Side-chain changes in a nanobody designed against a bacterial lipoyl-binding domain-containing protein

Target, a bacterial lipoyl-binding domain-containing protein: MAEEIVEAPMRGRVIRVHVQSGSRVNEGDKICDIEALKLEVPILATVSGTVKTIHVSAGQTVEGGDPLAVIGE

Starting nanobody, numbered sequentially along the chain: EVQLVESGGGLVQPGRSLTLSCAASGFASIILFDGWYRQAPGKQRELVAAIQGDRPGYADSVKGRFTISRDNAKNSIYLQMNSLRPEDTALYYCARYYLSGKTAKFVWGQGTQVTVSS

This is the structural model for those sequences.
Amino acid sequence: MAEEIVEAPMRGRVIRVHVQSGSRVNEGDKICDIEALKLEVPILATVSGTVKTIHVSAGQTVEGGDPLAVIGE
Amino acid sequence: EVQLVESGGGLVQPGRSLTLSCAASGFASIILFDGWYRQAPGKQRELVAAIQGDRPGYADSVKGRFTISRDNAKNSIYLQMNSLRPEDTALYYCARYYLSGKTAKFVWGQGTQVTVSS
């Protein structure tokens, strides 16, 4: 089964992570929030499935294109 | 799909002002974030101003000089740039992070060049 990588759309600082490995998510559920220029930007699951990996934690800075989570079957 | 077209760039002297415009077209269920990025030659693209609803945010390098605004009726985003400096020289891009249904998408325009020089 193919895995889906949820990537950061832009540079930002992770404010909070809403899921962990093993979490079930539906498409559109929040994975994490990032801060850019003091604005909160929600990052959403792109597919329904189980979170296999979460690559980030609160306080971490990410760049556009960085992997945030892997969602699988 | 949202499409963005920037305009208003040009060659200006230091200390002068420019207003950039970004015309958006296409369907968005919800706009999560609009922003202005810039990229100087040999540099990485950087976010300089952003707006979410009515709440703006600015990079320290432009705070007090640049103002972002959005006109929902015209589906347009603006960047008022005052007290321009040579270091503001860059290609300026409009960007939108939005929902199409449940799917989040992030798109850029082609950019408009701003050159600040004597």

All structures were predicted and all binding outcomes inferred from them, with nothing measured.

The first candidate modified the binder through F33Y/A50Y, and its predicted affinity for the target fell sharply. In the parent sequence, Phe33 of CDR1 lay against target Met10 and Val41, while Ala50 of CDR2 only grazed target Leu37 and Leu39. The candidate could not be placed reliably on the target. A hydroxyl among nonpolar residues or a large ring replacing a methyl group could have been responsible.

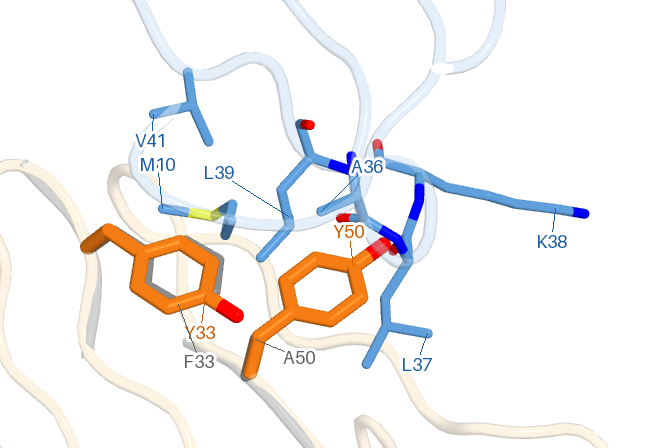
F33Y/A50Y overlaid on the parent pose near target Met10, Leu37, Leu39 and Val41, with old side chains gray, new ones orange and target residues blue. Here and below, any dashes link polar atoms that lie close in one sampled model; only those that persist from model to model count as bonds in the text.

For the Q52L candidate, binding was expected to stay about level with the parent sequence. Gln52 of CDR2 had rested on target Leu39 and formed a hydrogen bond to the backbone of target Glu40. Leucine gave up both and met target Val41 instead, so the new hydrophobic contact may have roughly offset the losses. The change was not kept.

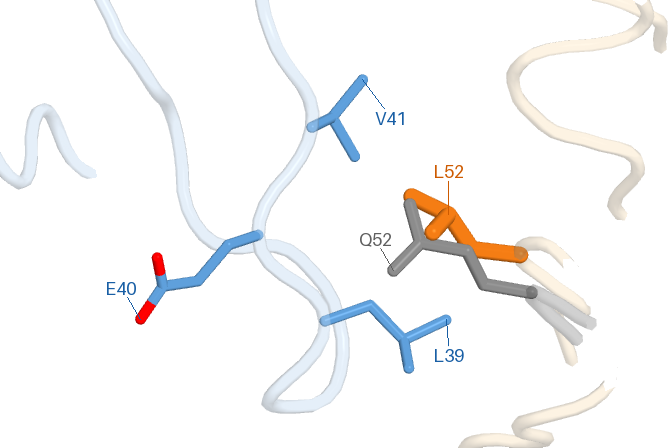
Q52L beside target Leu39, Glu40 and Val41.

Once F33L/F106L was introduced, the nanobody became a tighter binder in the prediction. Leu33 retained the phenylalanine's contacts with target Met10 and Val41 and added target Leu39. In CDR3, Leu106 stayed on target Pro9 but lost target Met10. A branched aliphatic side chain at position 33 may fit this nonpolar patch better than a flat ring, although neither change was tested alone. This candidate became the parent sequence.

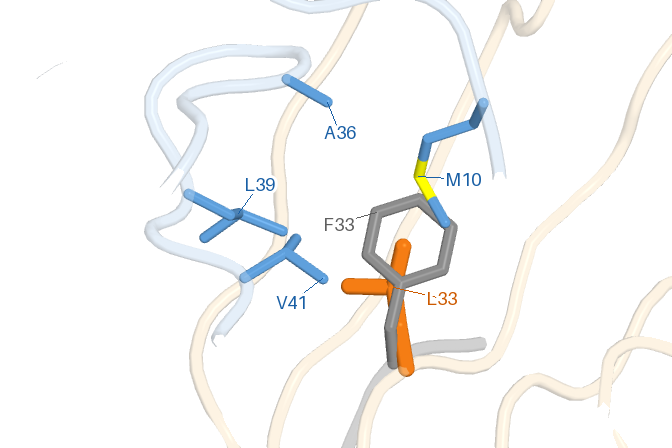
F33L among target Met10, Ala36, Leu39 and Val41.

The binder was next modified through G57I, and its computed affinity dropped steeply. Gly57 of CDR2 had made only glancing contact with target Leu37 and Leu39, and isoleucine left no dependable model of the complex. There may have been no room for a side chain, or the loop may have needed the backbone freedom of glycine.

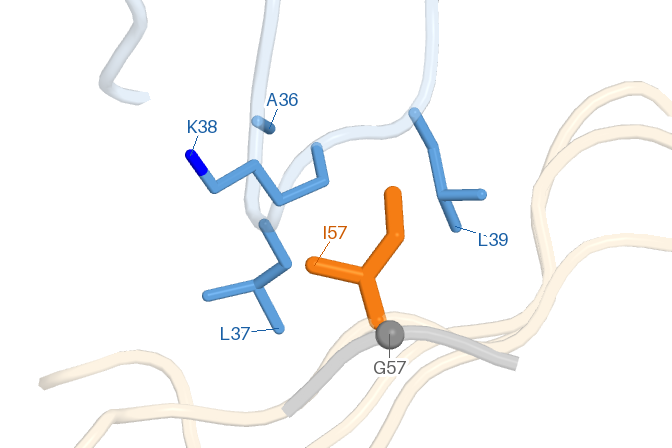
G57I overlaid on the parent pose near target Ala36, Leu37, Lys38 and Leu39.

With R55Y/L106E, binding was expected to decrease greatly relative to the parent sequence. Arg55 of CDR2 had lain against target Leu39, which tyrosine scarcely reached. Glu106 still met target Pro9, but brought a carboxylate to a nonpolar surface. Binder Tyr37 gained target Met10, and binder Tyr97 exchanged that residue for target Ile43, while binder Leu33 and Gln52 both lost target Leu39. The looser hold on Leu39 and the new charge were both plausible costs.

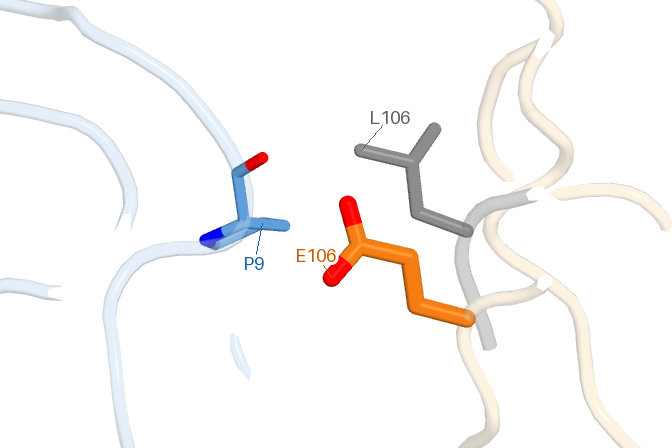
L106E beside target Pro9.

Once G57M was introduced, the nanobody was predicted to be a much weaker binder. The light contact of Gly57 with target Leu37 and Leu39 again gave way to an uncertain placement. Because flexible, unbranched methionine also fared badly, the difficulty probably lay in added bulk or the loss of glycine rather than in the particular shape of isoleucine.

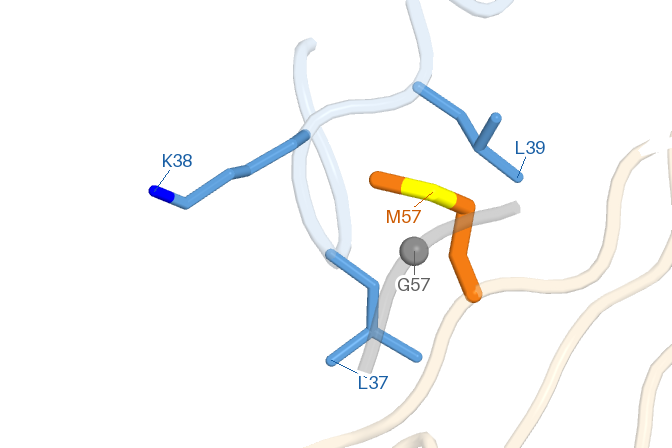
G57M near target Leu37, Lys38 and Leu39.

The next candidate altered CDR2 through P56T, and its modelled affinity rose. Proline and threonine alike only brushed target Leu39. Elsewhere, binder Leu32 gained contact with target Pro42, and binder Gln52 slipped off target Leu39. The local contacts did not explain the gain, though removing the backbone constraint of proline may have let the binder settle differently. The change was carried into the parent sequence.

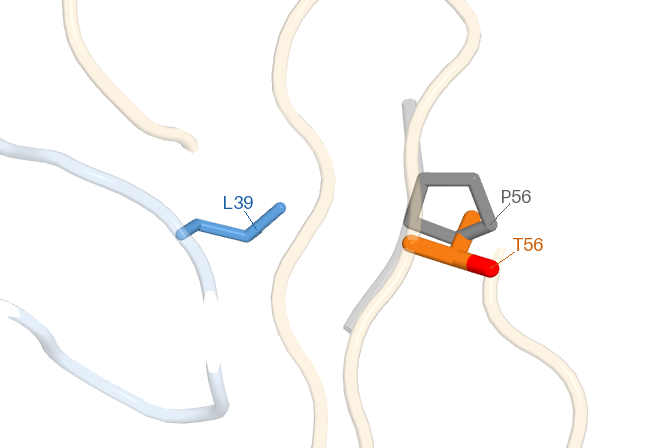
P56T near target Leu39.

For T103G, binding was expected to decrease relative to the new parent sequence. Thr103 of CDR3 had formed a hydrogen bond to target Glu27, which lies in a loop. Glycine still bonded to that residue through its backbone, but binder Leu32 lost target Pro42. Removing the side chain may have made CDR3 more mobile and loosened the fit.

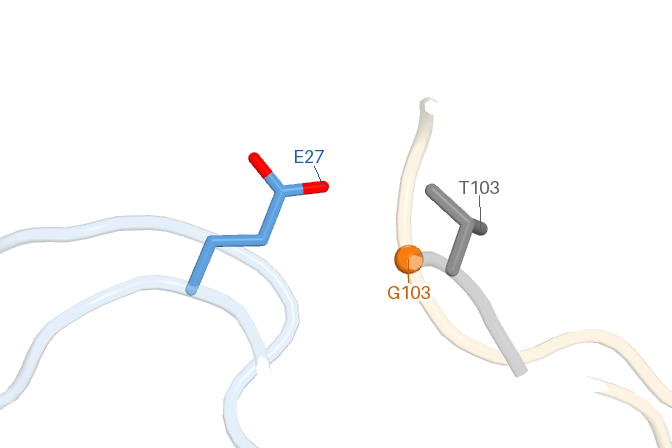
T103G beside target Glu27.

Introducing Y97S/T103Y made the nanobody a far weaker binder in the prediction. Tyr97 of CDR3 had spanned target Pro9, Met10 and Val41 and formed a hydrogen bond to the backbone of target Pro42, while binder Thr103 bonded to target Glu27. No reliable complex emerged. Serine is too short to reproduce the reach of tyrosine, a likely cause, although the ring added at position 103 may have contributed.

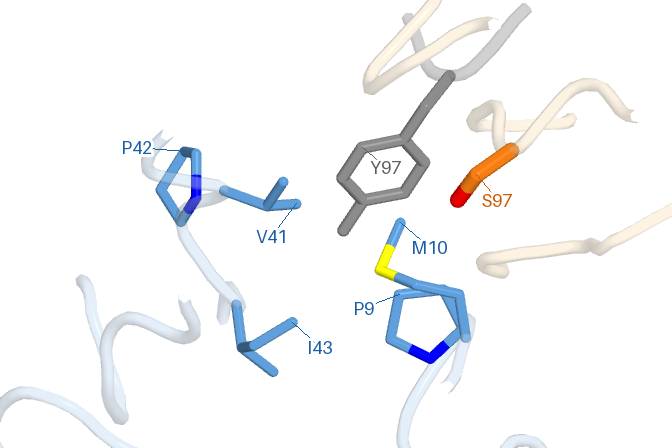
Y97S among target Pro9, Met10, Val41, Pro42 and Ile43.

When the binder was modified through A50D/K102R, its predicted affinity fell a long way. Binder Ala50 had sat at the edge of target Leu37 and Leu39, and Lys102 of CDR3 against target Glu27, but the candidate's position could not be established. Arginine preserves a positive charge, whereas aspartate brings a negative one close to two leucines. A50D was therefore the likelier cause, though it was not isolated.

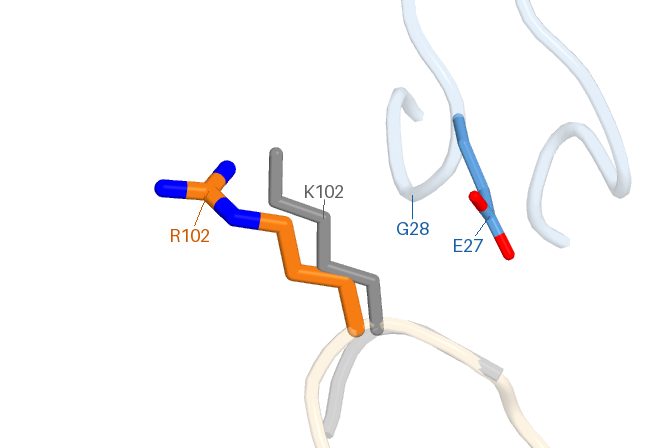
K102R overlaid on the parent pose near target Glu27 and Gly28.

With A50L alone, binding was expected to fall below that of the parent sequence. Leucine pressed against target Ala36 and Leu37, where alanine had only skimmed the surface. However, binder Leu32 lost target Pro42, binder Leu33 lost target Leu39, and binder Tyr97 lost target Met10. Even a nonpolar addition here seemed to wedge the surfaces apart, consistent with the results for candidates carrying tyrosine or aspartate at this position.

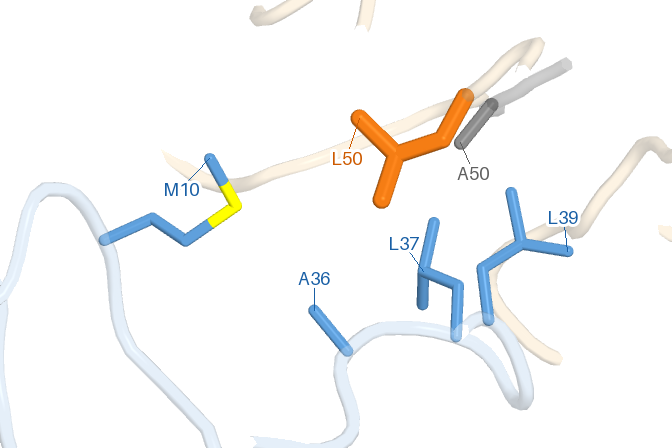
A50L among target Met10, Ala36, Leu37 and Leu39.

Once L32Y was introduced in CDR1, the nanobody was predicted to bind more tightly. Leucine had contacted only target Pro42, whereas tyrosine covered both Val41 and Pro42 on the target strand. Aromatic rings often stack well on proline, which may explain the preference. Binder Gln52 regained target Leu39, and binder Thr103 traded its hydrogen bond to target Glu27 for close contact with target Glu27 and Thr46. This candidate became the parent sequence.

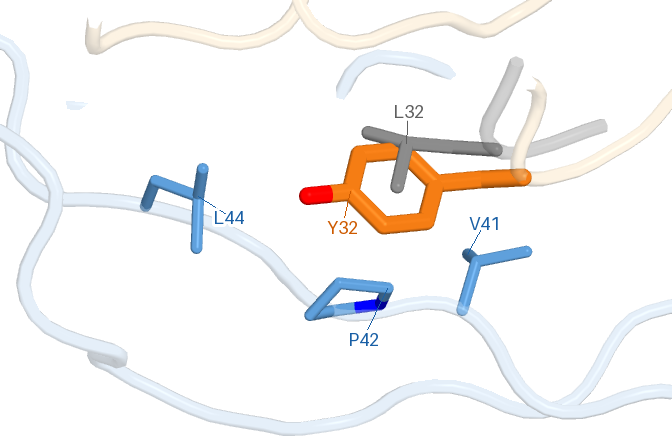
L32Y beside target Val41, Pro42 and Leu44.

The binder was then modified through Y32L/S100R, and its computed affinity fell. Leu32 again reached only target Pro42, and binder Gln52 and Thr103 reverted to their previous contacts. Neither serine nor arginine at position 100 in CDR3 engaged the target consistently. Since this mirrored the preceding candidate, loss of the tyrosine was the simplest explanation.

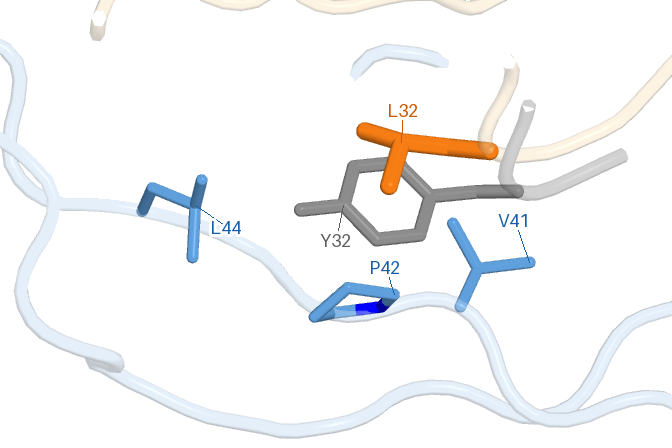
Y32L beside target Val41, Pro42 and Leu44.

For the Y97E candidate, binding was expected to decrease sharply relative to the parent sequence. Without the ring that had covered target Pro9, Met10 and Val41 and bonded to the backbone of target Pro42, the binder had no well-defined placement. This single change showed the importance of the position, where glutamate probably offered too little nonpolar surface and a charge that was costly to bury.

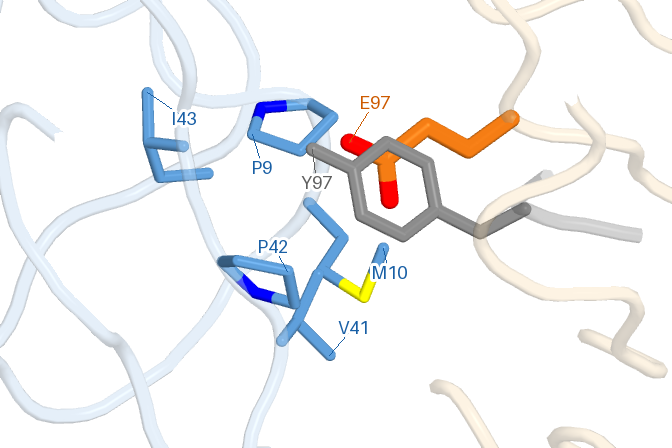
Y97E among target Pro9, Met10, Val41, Pro42 and Ile43.

With Y32V in place, the nanobody became a much weaker binder in the model. Valine kept target Pro42 but lost target Val41. Binder Tyr97 also lost its hydrogen bond to the target backbone, and binder Gln52 and Thr103 came away from target Leu39 and Glu27, respectively. Binder Leu99 gained target Leu44, but Lys63 of the binder framework approached the like-charged target Lys38. The order of tyrosine, leucine and valine suggested that position 32 needed size and reach to seat the binder.

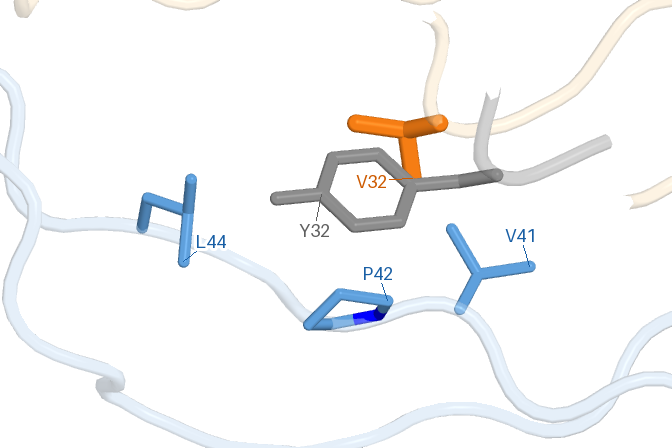
Y32V beside target Val41, Pro42 and Leu44.

Modifying the binder through R55K/Y97N greatly lowered its predicted affinity. Binder Arg55 had rested on target Leu39, and binder Tyr97 had bridged the target's Pro9 loop and Val41 strand, but the candidate gave no trustworthy complex. Lysine conserves charge, while asparagine can form hydrogen bonds but lacks the length and broad face of tyrosine. Given the Y97E result, Y97N was the more probable cause, and the effect of R55K remained unknown.

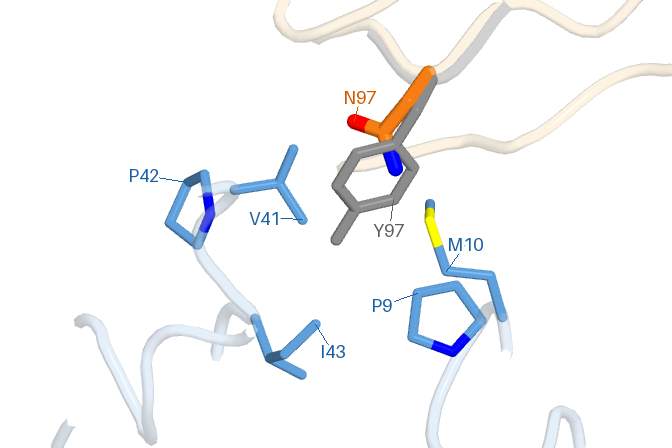
Y97N overlaid on the parent pose near target Pro9, Met10, Val41 and Pro42.

For L33D/L99N, binding was expected to drop far below that of the parent sequence. Binder Leu33 had nestled among target Met10, Leu39 and Val41, whereas Leu99 of CDR3 only grazed target Leu44. The candidate could not be positioned with confidence. A carboxylate in the hydrophobic patch seemed the greater liability, though the two changes were not separated.

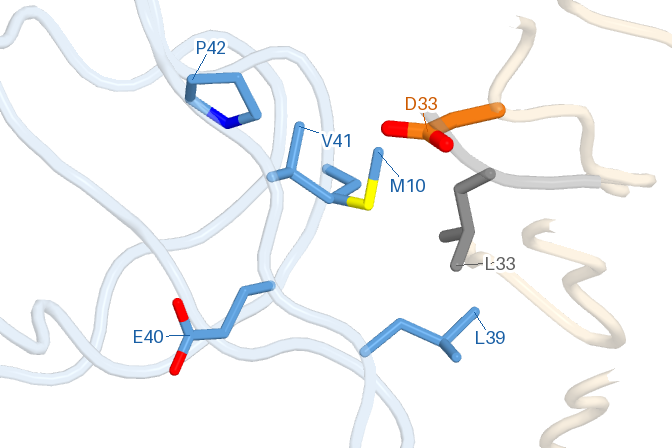
L33D among target Met10, Leu39, Glu40, Val41 and Pro42.

Once L99F was introduced, the nanobody was predicted to be a far weaker binder. Phenylalanine made firm contact with target Leu44, which leucine had hardly reached. At the same time, binder Tyr32 lost target Val41, and binder Thr103 lost target Glu27 and Thr46. As with A50L, a larger side chain appeared to gain a local contact by displacing others.

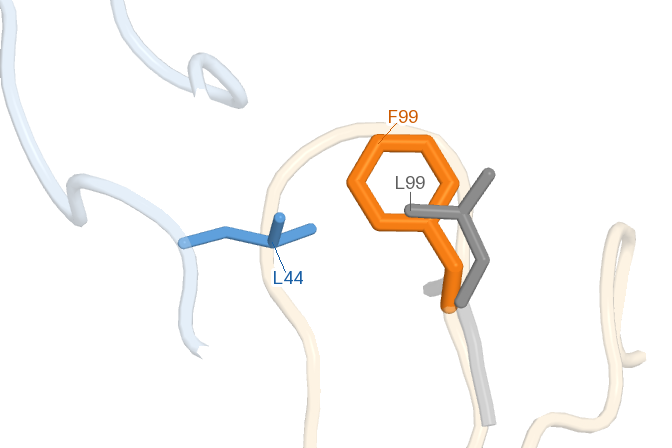
L99F beside target Leu44.

The best design overall carried L32Y/F33L/P56T/F106L. It had a confidently modelled interface and was predicted to bind far better than the starting nanobody.

Final sequence: EVQLVESGGGLVQPGRSLTLSCAASGFASIIYLDGWYRQAPGKQRELVAAIQGDRTGYADSVKGRFTISRDNAKNSIYLQMNSLRPEDTALYYCARYYLSGKTAKLVWGQGTQVTVSS

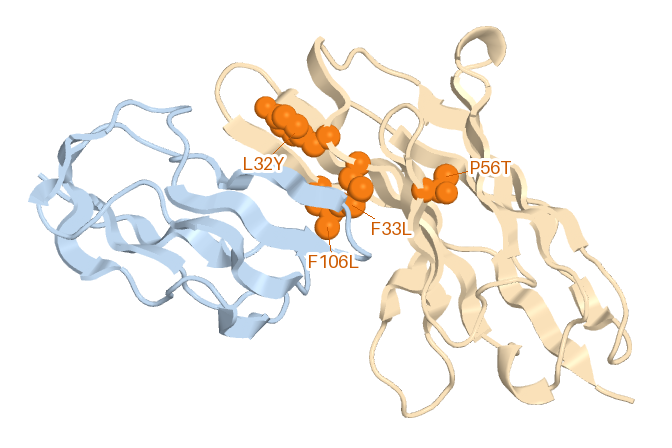
The final complex, with the target pale blue, the binder pale orange and the side chains that differ from the start shown as orange spheres.

The predictions favored a binder that covered the nonpolar surface formed by target Pro9, Met10, Leu39, Val41 and Pro42. On the binder, this called for tyrosine at 97 to supply both a ring and a hydrogen bond to the target backbone, a large aromatic side chain such as tyrosine at 32, and hydrophobic residues at 33 and 106, where a pair of leucines outperformed a pair of phenylalanines. Around this core, binder Leu47 met target Leu37, binder Gln52 and Arg55 met target Leu39, and Gln52 bonded to the backbone of target Glu40, although leucine served about equally well at 52. In CDR3, Lys102 and Thr103 lay against target Glu27, with Thr103 also reaching target Thr46 and binder Ala104 reaching target Leu44.

The predictions also favored keeping the binder small at Ala50 and Gly57, with threonine preferred over proline at 56 and over glycine at 103. They disfavored shrinking Tyr32, replacing Tyr97 with smaller polar residues, and adding bulk at 50 or 99, even where that created a new contact. Every candidate that placed an acidic side chain against the nonpolar surface was predicted to bind much more weakly, although only Y97E tested this in isolation.